# Binder variants against a bacterial NUMOD4 domain-containing protein

Target sequence: MDWNTVSGFSEYEISSTGLIRNKRTGHIKTPYVGKRGYPVVSLQRNGKQYLRTVHILMARTFIPNPYNKTQVNHIDGDKTNYALSNLEWCTPKENMTHARITGLHVSDGDKAITQYTKSGEKVQSYKSASEASRCTGIARCNISTAARGNGKYKTAGGYIWKYGKES

Starting minibinder: QLSPAARRFLRRMRRRFARELRRHLARVGNIEIDDEVLDIIFDNIEDGLAEPLRAGEVSEADYARQARRVKGFGVSPKSLLEAFFPRQ

Computed backbone of the complex, before any changes:
């Protein structure tokens, strides 16, 4: 279990599993869980109280955000599941698209996926749509939708996507 | 599902309420919330106001009247903290 300083809150540490503790006292914060299911903690800094969701702290501390996206999405739609593998940075538009797609059905987050140019040349294979999204900056839900292929040539980010790994 | 007019009204109320809520929390409680926590608080308030409208138990005019009451004297930082984040 790895502990890192909470981004923006130097007196606290967060574990890779989402536990939050005071560095000086070792006290583990008990998150508040409201009707909507998002766990929230109160952190102190300079005599001021800051209320933050656990998943935002997880993403800011452990998940690189090279494209400076402003929202954090729960891939499986479960707002209490803040496992790192279930979180991704997204734009507001991407978040709205994910909510629409999740309402339809999503059962294949672990499938390998291969990126092709529009002319059909293989670019790279990834272990999952989530990995492809992190590497390319293209929204995971757009990649997944393109790979499912409801039409003849579905693209995401200007590329063709197909499930399957290189042999 | 809410009508388009009801959705537009709720968006307008959300923006106005958010500014008031942040001001009250900062001034009275020295508390800062981010946009994610604000969304949680507002969604809970909206659900409590919107449930009778969705059930057909109140008109949009009655709902708007009730929402204005919540904006006025019906919401305090202490009450919100206790309602949504009870002490452990």
């Amino acid at each position: 279990m790895d502990w890192n300083t909470v981004s923006g809150f130097s007196e606290y540490e967060i574990s890779s599993t989402g536990l939050i503790r005071n560095k000086r006292t070792g006290h583990i914060k008990t998150p508040y869980v409201g009707k909507r299911g998002y766990p929230v903690v109160s952190l102190q800094r300079n005599g001021k109280q800051y209320l933050r969701t656990v998943h935002i702290l997880m993403a800011r501390t452990f998940i690189p955000n090279p494209y400076n996206k402003t929202q954090v999405n729960h891939i499986d739609g479960d707002k209490t599941n803040y496992a790192l593998s279930n979180l991704e940075w997204c734009t507001p538009k991407e978040n709205m698209t994910h909510a629409r797609i999740t309402g339809l059905h999503v059962s294949d987050g672990d499938k390998a996926i291969t990126q092709y140019t529009k002319s059909g040349e293989k670019v790279q294979s990834y272990k999952s749509a989530s990995e492809a999204s992190r590497c390319t900056g293209i929204a995971r839900c757009n990649i997944s939708t393109a790979a499912r292929g409801n039409g003849k040539y579905k693209t995401a980010g200007g590329y063709i996507w197909k499930y399957g790994k290189e042999s | 599902q809410l009508s388009p007019a009801a959705r537009r009204f709720l968006r307008r109320m959300r923006r106005r309420f958010a500014r008031e809520l942040r001001r009250h929390l900062a001034r009275v409680g020295n508390i800062e919330i981010d946009d994610e926590v604000l969304d949680i608080i507002f969604d809970n308030i909206e659900d409590g106001l919107a449930e009778p409208l969705r059930a057909g138990e109140v008109s949009e005019a009655d709902y708007a009247r009730q929402a204005r009451r919540v904006k006025g004297f019906g919401v305090s930082p202490k009450s919100l903290l206790e309602a949504f984040f009870p002490r452990q």

All structures here are computed, and the binding outcomes are judged from those predictions, not measured.

## The binder's tail and helices

The first variant changes the binder's Pro86 to Gly, in a starting design with no reliable placement on the target. It is predicted to perform on par with that design. Loosening the tail leaves the placement unresolved, and the start remains the working design.

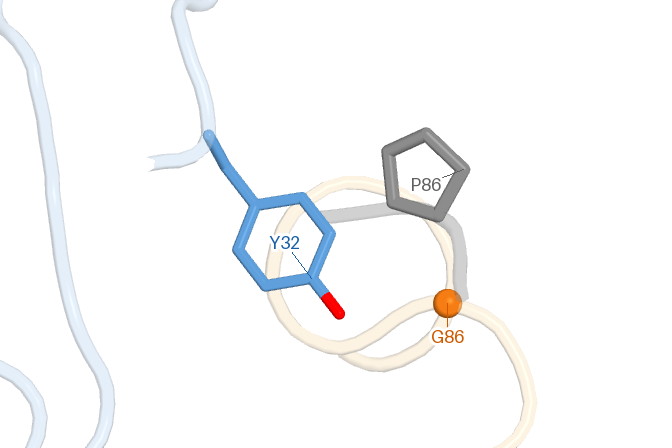
Pro86 to Gly with target Tyr32, showing the old side chain in gray, the new in orange and the target in blue. Throughout, dashed lines are the polar contacts of just the one model drawn; a bond that most other predictions lack is treated as absent in the text.

Next come Ile40 to Leu in helix 2 and Pro77 to Ala in helix 4, neither with assignable contacts beforehand. As a result, predicted affinity is gained, and both enter the working design. The binder now docks, with Leu40 against target Tyr38 and Ala77 making no lasting contact. Leucine may fit the aromatic ring better, or alanine may steady its helix; the effects cannot be separated.

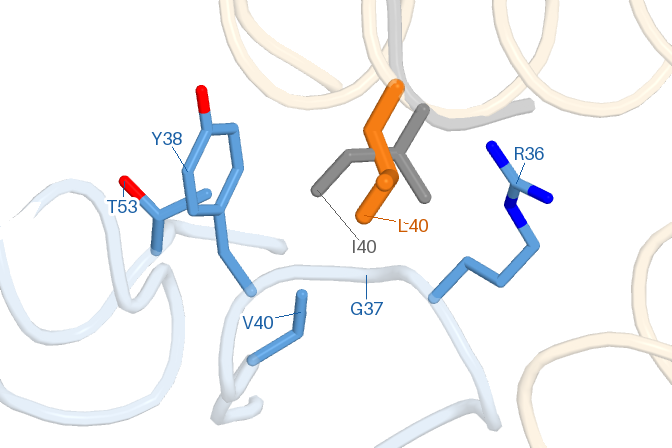
Ile40 to Leu with target Gly37, Tyr38 and Val40.

## The strand-pairing loop and its neighbors

Glu32 to Gln is paired with Leu81 to Phe. Glu32 lies against target Lys48 and Tyr50, salt-bridges to Lys48 and pairs backbones with Gln49 and Leu51; Leu81 grazes target Leu51. The variant is expected to bind far worse and is dropped. No reliable placement remains, perhaps because of the lost charge, the bulkier ring, or both.

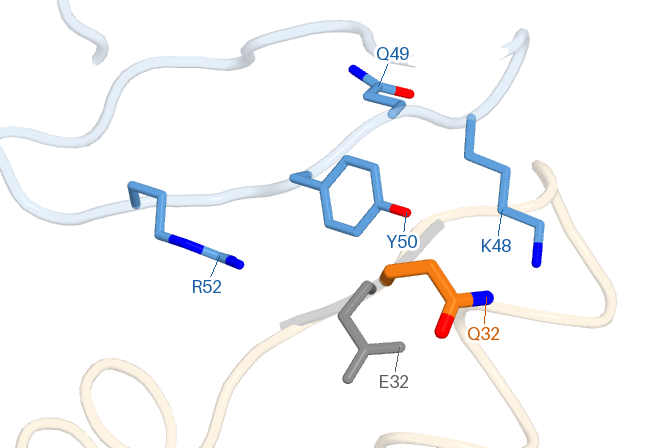
Glu32 to Gln with target Lys48, Tyr50 and Arg52.

The binder is then modified by Ile33 to Tyr, at a loop residue resting on target Leu51. Predicted affinity falls sharply, and isoleucine stays. The docking becomes uncertain, suggesting that this hydrophobic spot cannot accommodate a large ring with a polar tip.

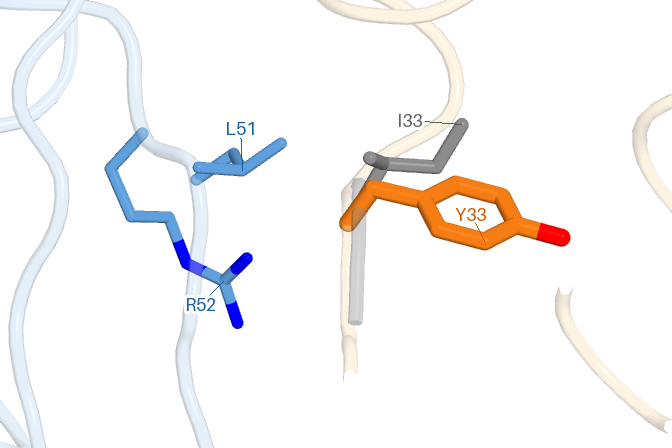
Ile33 to Tyr with target Leu51 and Arg52.

Ile31 to Asn and Ile33 to Val are evaluated together. Both isoleucines touch target Leu51, and Ile31 also meets Gln49. The result is a far looser predicted binder, with no dependable placement, and is discarded. One side chain turns polar and the other shrinks, which plausibly leaves Leu51 poorly covered.

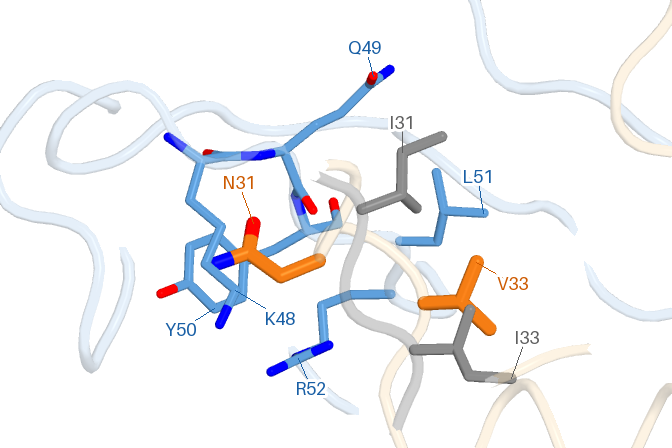
Ile31 to Asn and Ile33 to Val, overlaid on the earlier pose with target Gln49 and Leu51.

Leu40 to Tyr alters the side chain lying against target Tyr38. It is a large loss for predicted binding, so leucine stays. The model no longer settles on a placement, possibly because the ring crowds the target's loop.

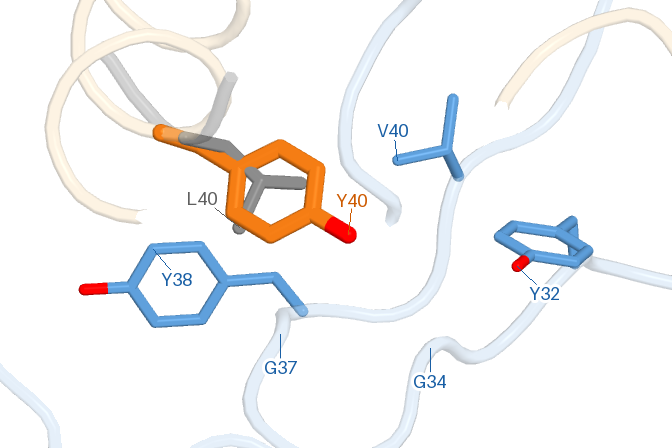
Leu40 to Tyr, overlaid on the earlier pose with target Gly37, Tyr38 and Val40.

## The binder's periphery

Val58 to Pro changes a loop residue with no lasting target contact. The variant is predicted to perform far better and becomes the working design. Pro58 also stays clear of the target, but the binder shifts: its Glu36 now meets target Tyr38 and hydrogen-bonds to Thr53. Binder Asn30 leaves target Gly47 and Lys48, and binder Phe85 leaves target Tyr32. Proline may act indirectly, stiffening the loop and helping to set the helices.

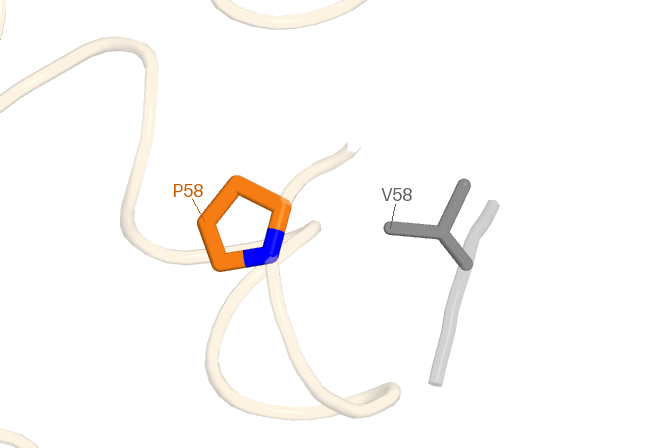
Val58 to Pro, with the old binder overlaid on the new pose.

Ser76 to Asn affects another loop position off the interface. Predicted affinity is lost, and serine stays. Asn76 makes no contact either, but binder Val37 and Asp43 release target Val40 and Arg36, respectively. Binder Asn30 returns to target Gly47 and Lys48, and binder Asp34 salt-bridges to target Arg52. These gains apparently do not offset the loosening of helix 2.

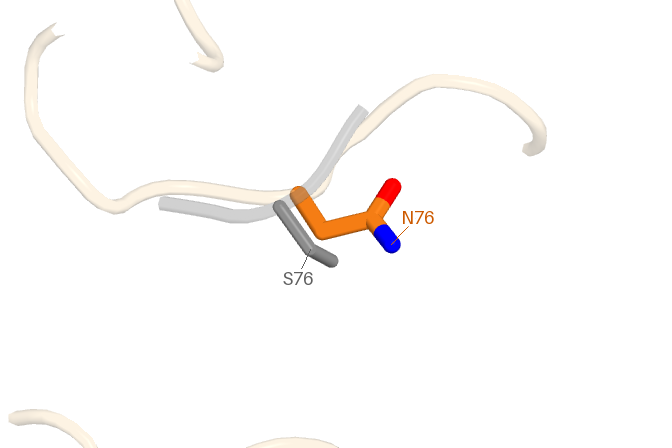
Ser76 to Asn, with no target residue close enough to draw.

Ser76 to Asn is next combined with Pro86 to Arg, where the proline has no steady contact. The variant probably binds worse, as modelled, and is dropped. Neither new residue engages the target. The binder's Asn30 and Asp34 gain the same contacts as with Asn76 alone, and its Asp43 again leaves target Arg36, so arginine offers no evident rescue.

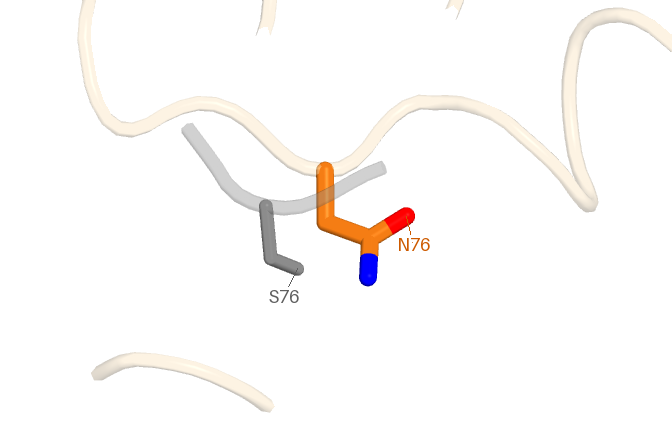
Ser76 to Asn in the variant also carrying Pro86 to Arg.

Phe42 to Leu, in helix 2, then accompanies Pro86 to Arg; neither original residue holds the target. Predicted affinity falls, and neither change is kept. Both positions remain out of contact, but binder Glu36 trades packing on target Tyr38 for His55, while binder Val37 and Leu40 lose target Val40 and Gly37, respectively. The smaller leucine might support the helix less well, although arginine could also contribute.

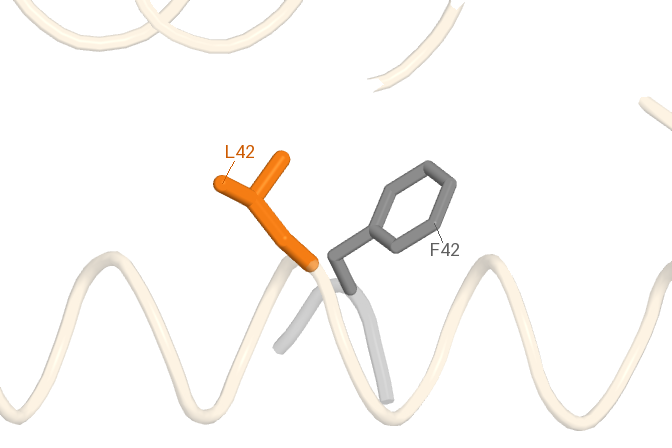
Phe42 to Leu, with no target residue nearby.

## The contact face of the loop and helix 2

Glu32 to Pro is evaluated with Leu40 to Ala. Glu32 still pairs with the target strand, now salt-bridging to Arg52, and Leu40 covers target Gly37 and Tyr38. The variant is modelled as a far looser binder, without a reliable placement, and is discarded. Proline lacks both the charge and the backbone NH used in strand pairing, while alanine offers less packing surface. Either could matter.

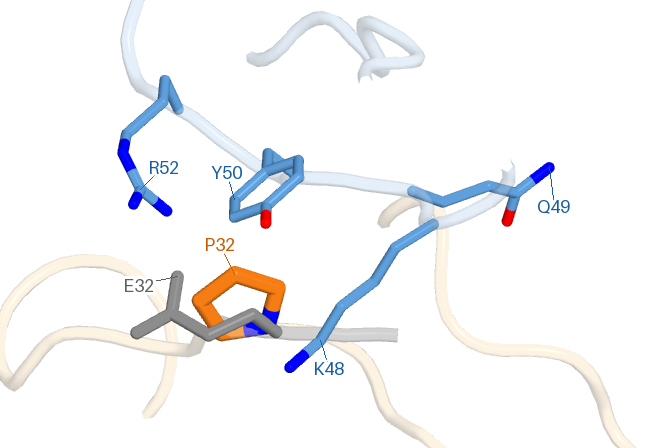
Glu32 to Pro, overlaid on the earlier pose with target Gln49, Tyr50 and Arg52.

Leu40 to Ala is also paired with Asp43 to Pro, whose aspartate rests on target Arg36. The pair is a large loss for predicted binding and is dropped. Ala40 retains only target Tyr38, and Pro43 loses contact. The binder shifts, its Glu36 meeting target Ile56 but giving up Tyr38 and the hydrogen bonds to Thr53 and His55. Proline may distort the helix, compounding the reduced packing.

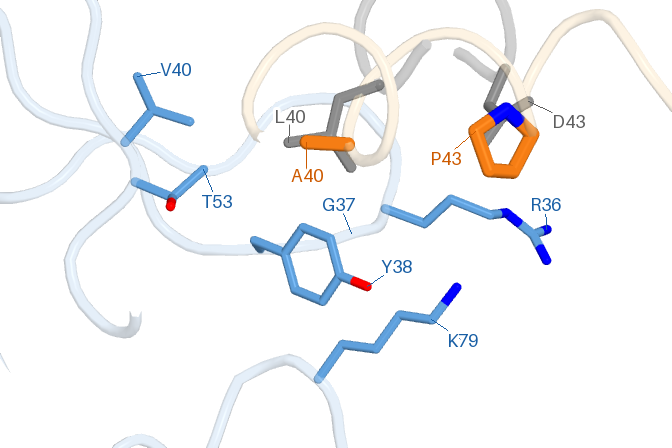
Leu40 to Ala and Asp43 to Pro with target Arg36, Gly37 and Tyr38.

## The supporting helices and termini

Phe84 to Leu changes a helix 4 residue with no stable target contact. The variant is predicted to perform far worse, and phenylalanine stays. Leu84 is also out of contact, yet binder Phe73 leaves target Gly34 and binder Glu36 leaves target Tyr38. The larger ring may brace the fold that presents these residues.

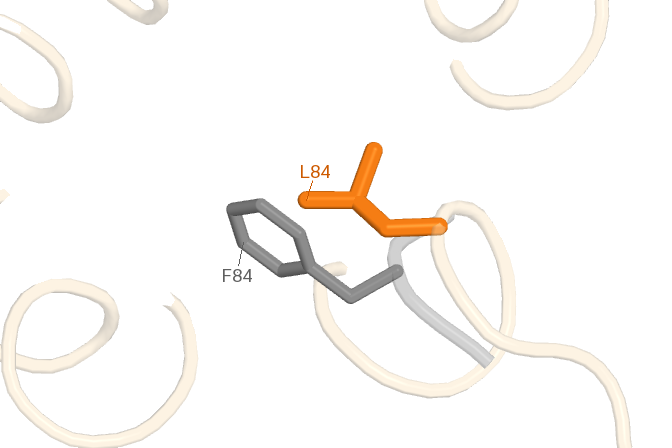
Phe84 to Leu, with no target residue in range.

Tyr63 to Phe removes a hydroxyl from a helix 3 residue off the interface. Much predicted affinity is lost, so tyrosine stays. Phe63 remains away from the target, while binder Phe73 loses target Tyr32. The hydroxyl might help position helix 3, but the contacts do not explain so large an effect.

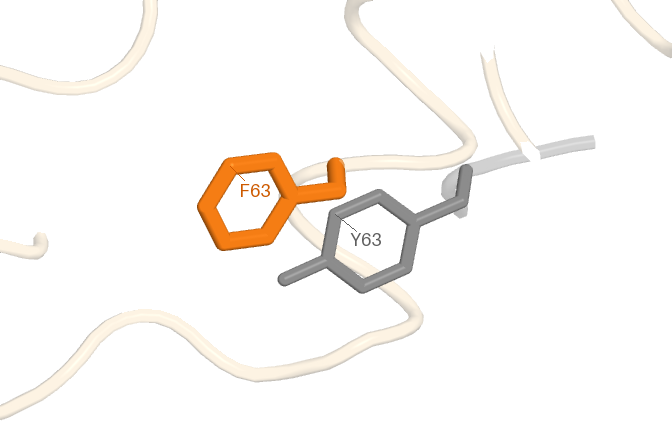
Tyr63 to Phe, with no target residue nearby.

Ser3 to Pro is combined with Pro86 to Arg, at opposite ends of the chain and without target contacts. The variant is expected to bind worse and is set aside. Neither replacement reaches the target, and binder Val37 and Asp43 again release target Val40 and Arg36. Any effect appears indirect.

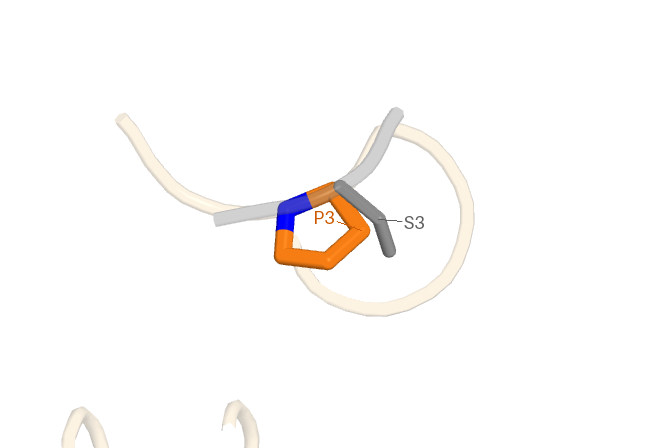
Ser3 to Pro, with the old binder overlaid on the new pose.

The binder is next modified by Pro86 to Arg alone, at the same noncontacting tail position. Predicted affinity falls steeply, and proline stays. Arg86 finds no partner, while binder Glu36 and Phe73 lose target Tyr38 and Gly34, respectively. Added positive charge may be unwelcome on this lysine- and arginine-rich target, though the contacts do not explain why the paired variants suffer less.

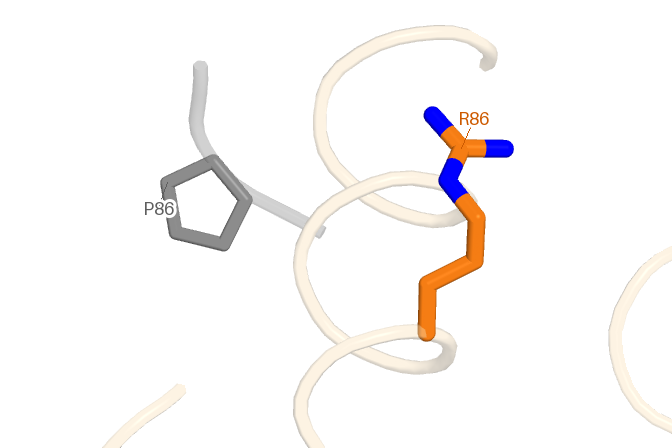
Pro86 to Arg, with the old binder overlaid on the new pose.

## The edges of the interface

Glu36 to Met is evaluated at a residue that lies against target Tyr38 and Thr53 and hydrogen-bonds to Thr53 and His55. The variant is predicted to bind about as tightly as the working design, which is retained. Met36 keeps the packing and adds target Ile56, but loses the hydrogen bonds. Binder Ile31 also leaves target Gln49, and binder Glu32 loses target Lys48 and Arg52. Hydrophobic contact seems to offset these losses.

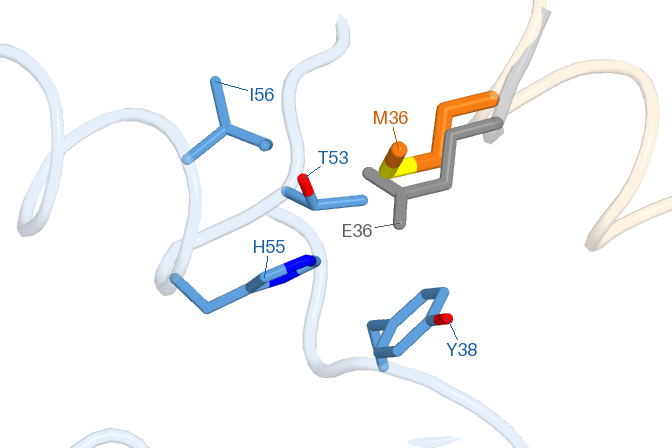
Glu36 to Met with target Tyr38, Thr53, His55 and Ile56.

Gly29 to Gln is paired with Gly74 to Trp. Gly29 brushes target Lys48, and Gly74 skims target Gln49 and Leu51. The pair is a large loss for predicted binding and is not kept. Neither new side chain holds the target, and the binder shifts, pulling its Glu36 off target Tyr38 and Thr53. These loops may need glycine's small size or backbone freedom.

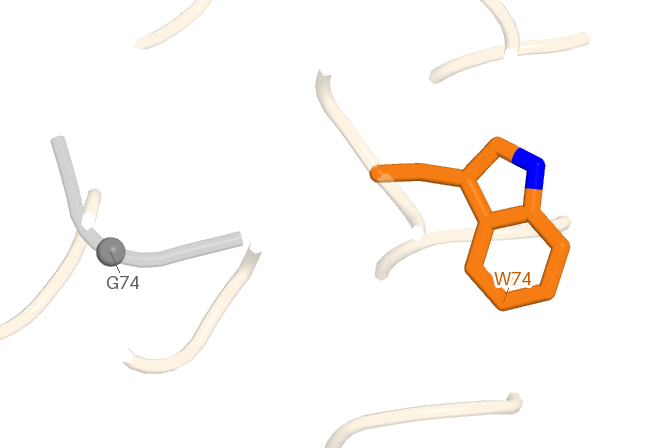
Gly74 to Trp, with the old binder overlaid on the new pose.

## The resulting interface

The best design carries Ile40 to Leu, Val58 to Pro and Pro77 to Ala. It has a confidently modelled interface and is predicted to bind far better than the start.

Final sequence: QLSPAARRFLRRMRRRFARELRRHLARVGNIEIDDEVLDLIFDNIEDGLAEPLRAGEPSEADYARQARRVKGFGVSAKSLLEAFFPRQ

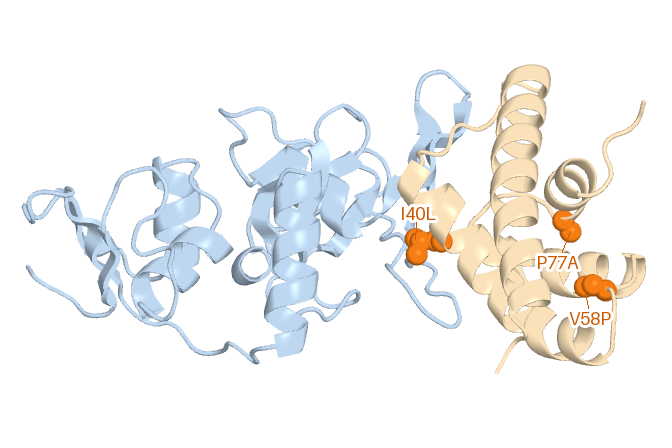
The final complex, with the target pale blue, the binder pale orange and the changed side chains as orange spheres.

The predictions favor a binder loop, Asn30 to Ile33, that pairs backbones with target Gln49 and Leu51. Its isoleucines at 31 and 33 cover Leu51, and its acidic Glu32 meets target Arg52.

Along helix 2, they favor a long side chain at 36, either Glu or Met, against target Tyr38 and Thr53, and a medium aliphatic Leu40 against target Gly37 and Tyr38. Several other contacts are modelled but not tested by individual changes. Binder Val37 lies on target Val40, Leu51 and Arg52, and binder Phe73 on target Tyr32, Gly34 and Val40. Binder Asn44 hydrogen-bonds to the backbone of target Lys35 and Arg36, and binder Asp47 salt-bridges to that arginine.

Away from the contact face, the predictions favor Pro58, Tyr63, Ser76 and Phe84 in the binder. They disfavor tyrosine at 33 or 40 and arginine at 86. Combined changes also caution against proline at 32 or 43 and against enlarging the glycines at 29 and 74.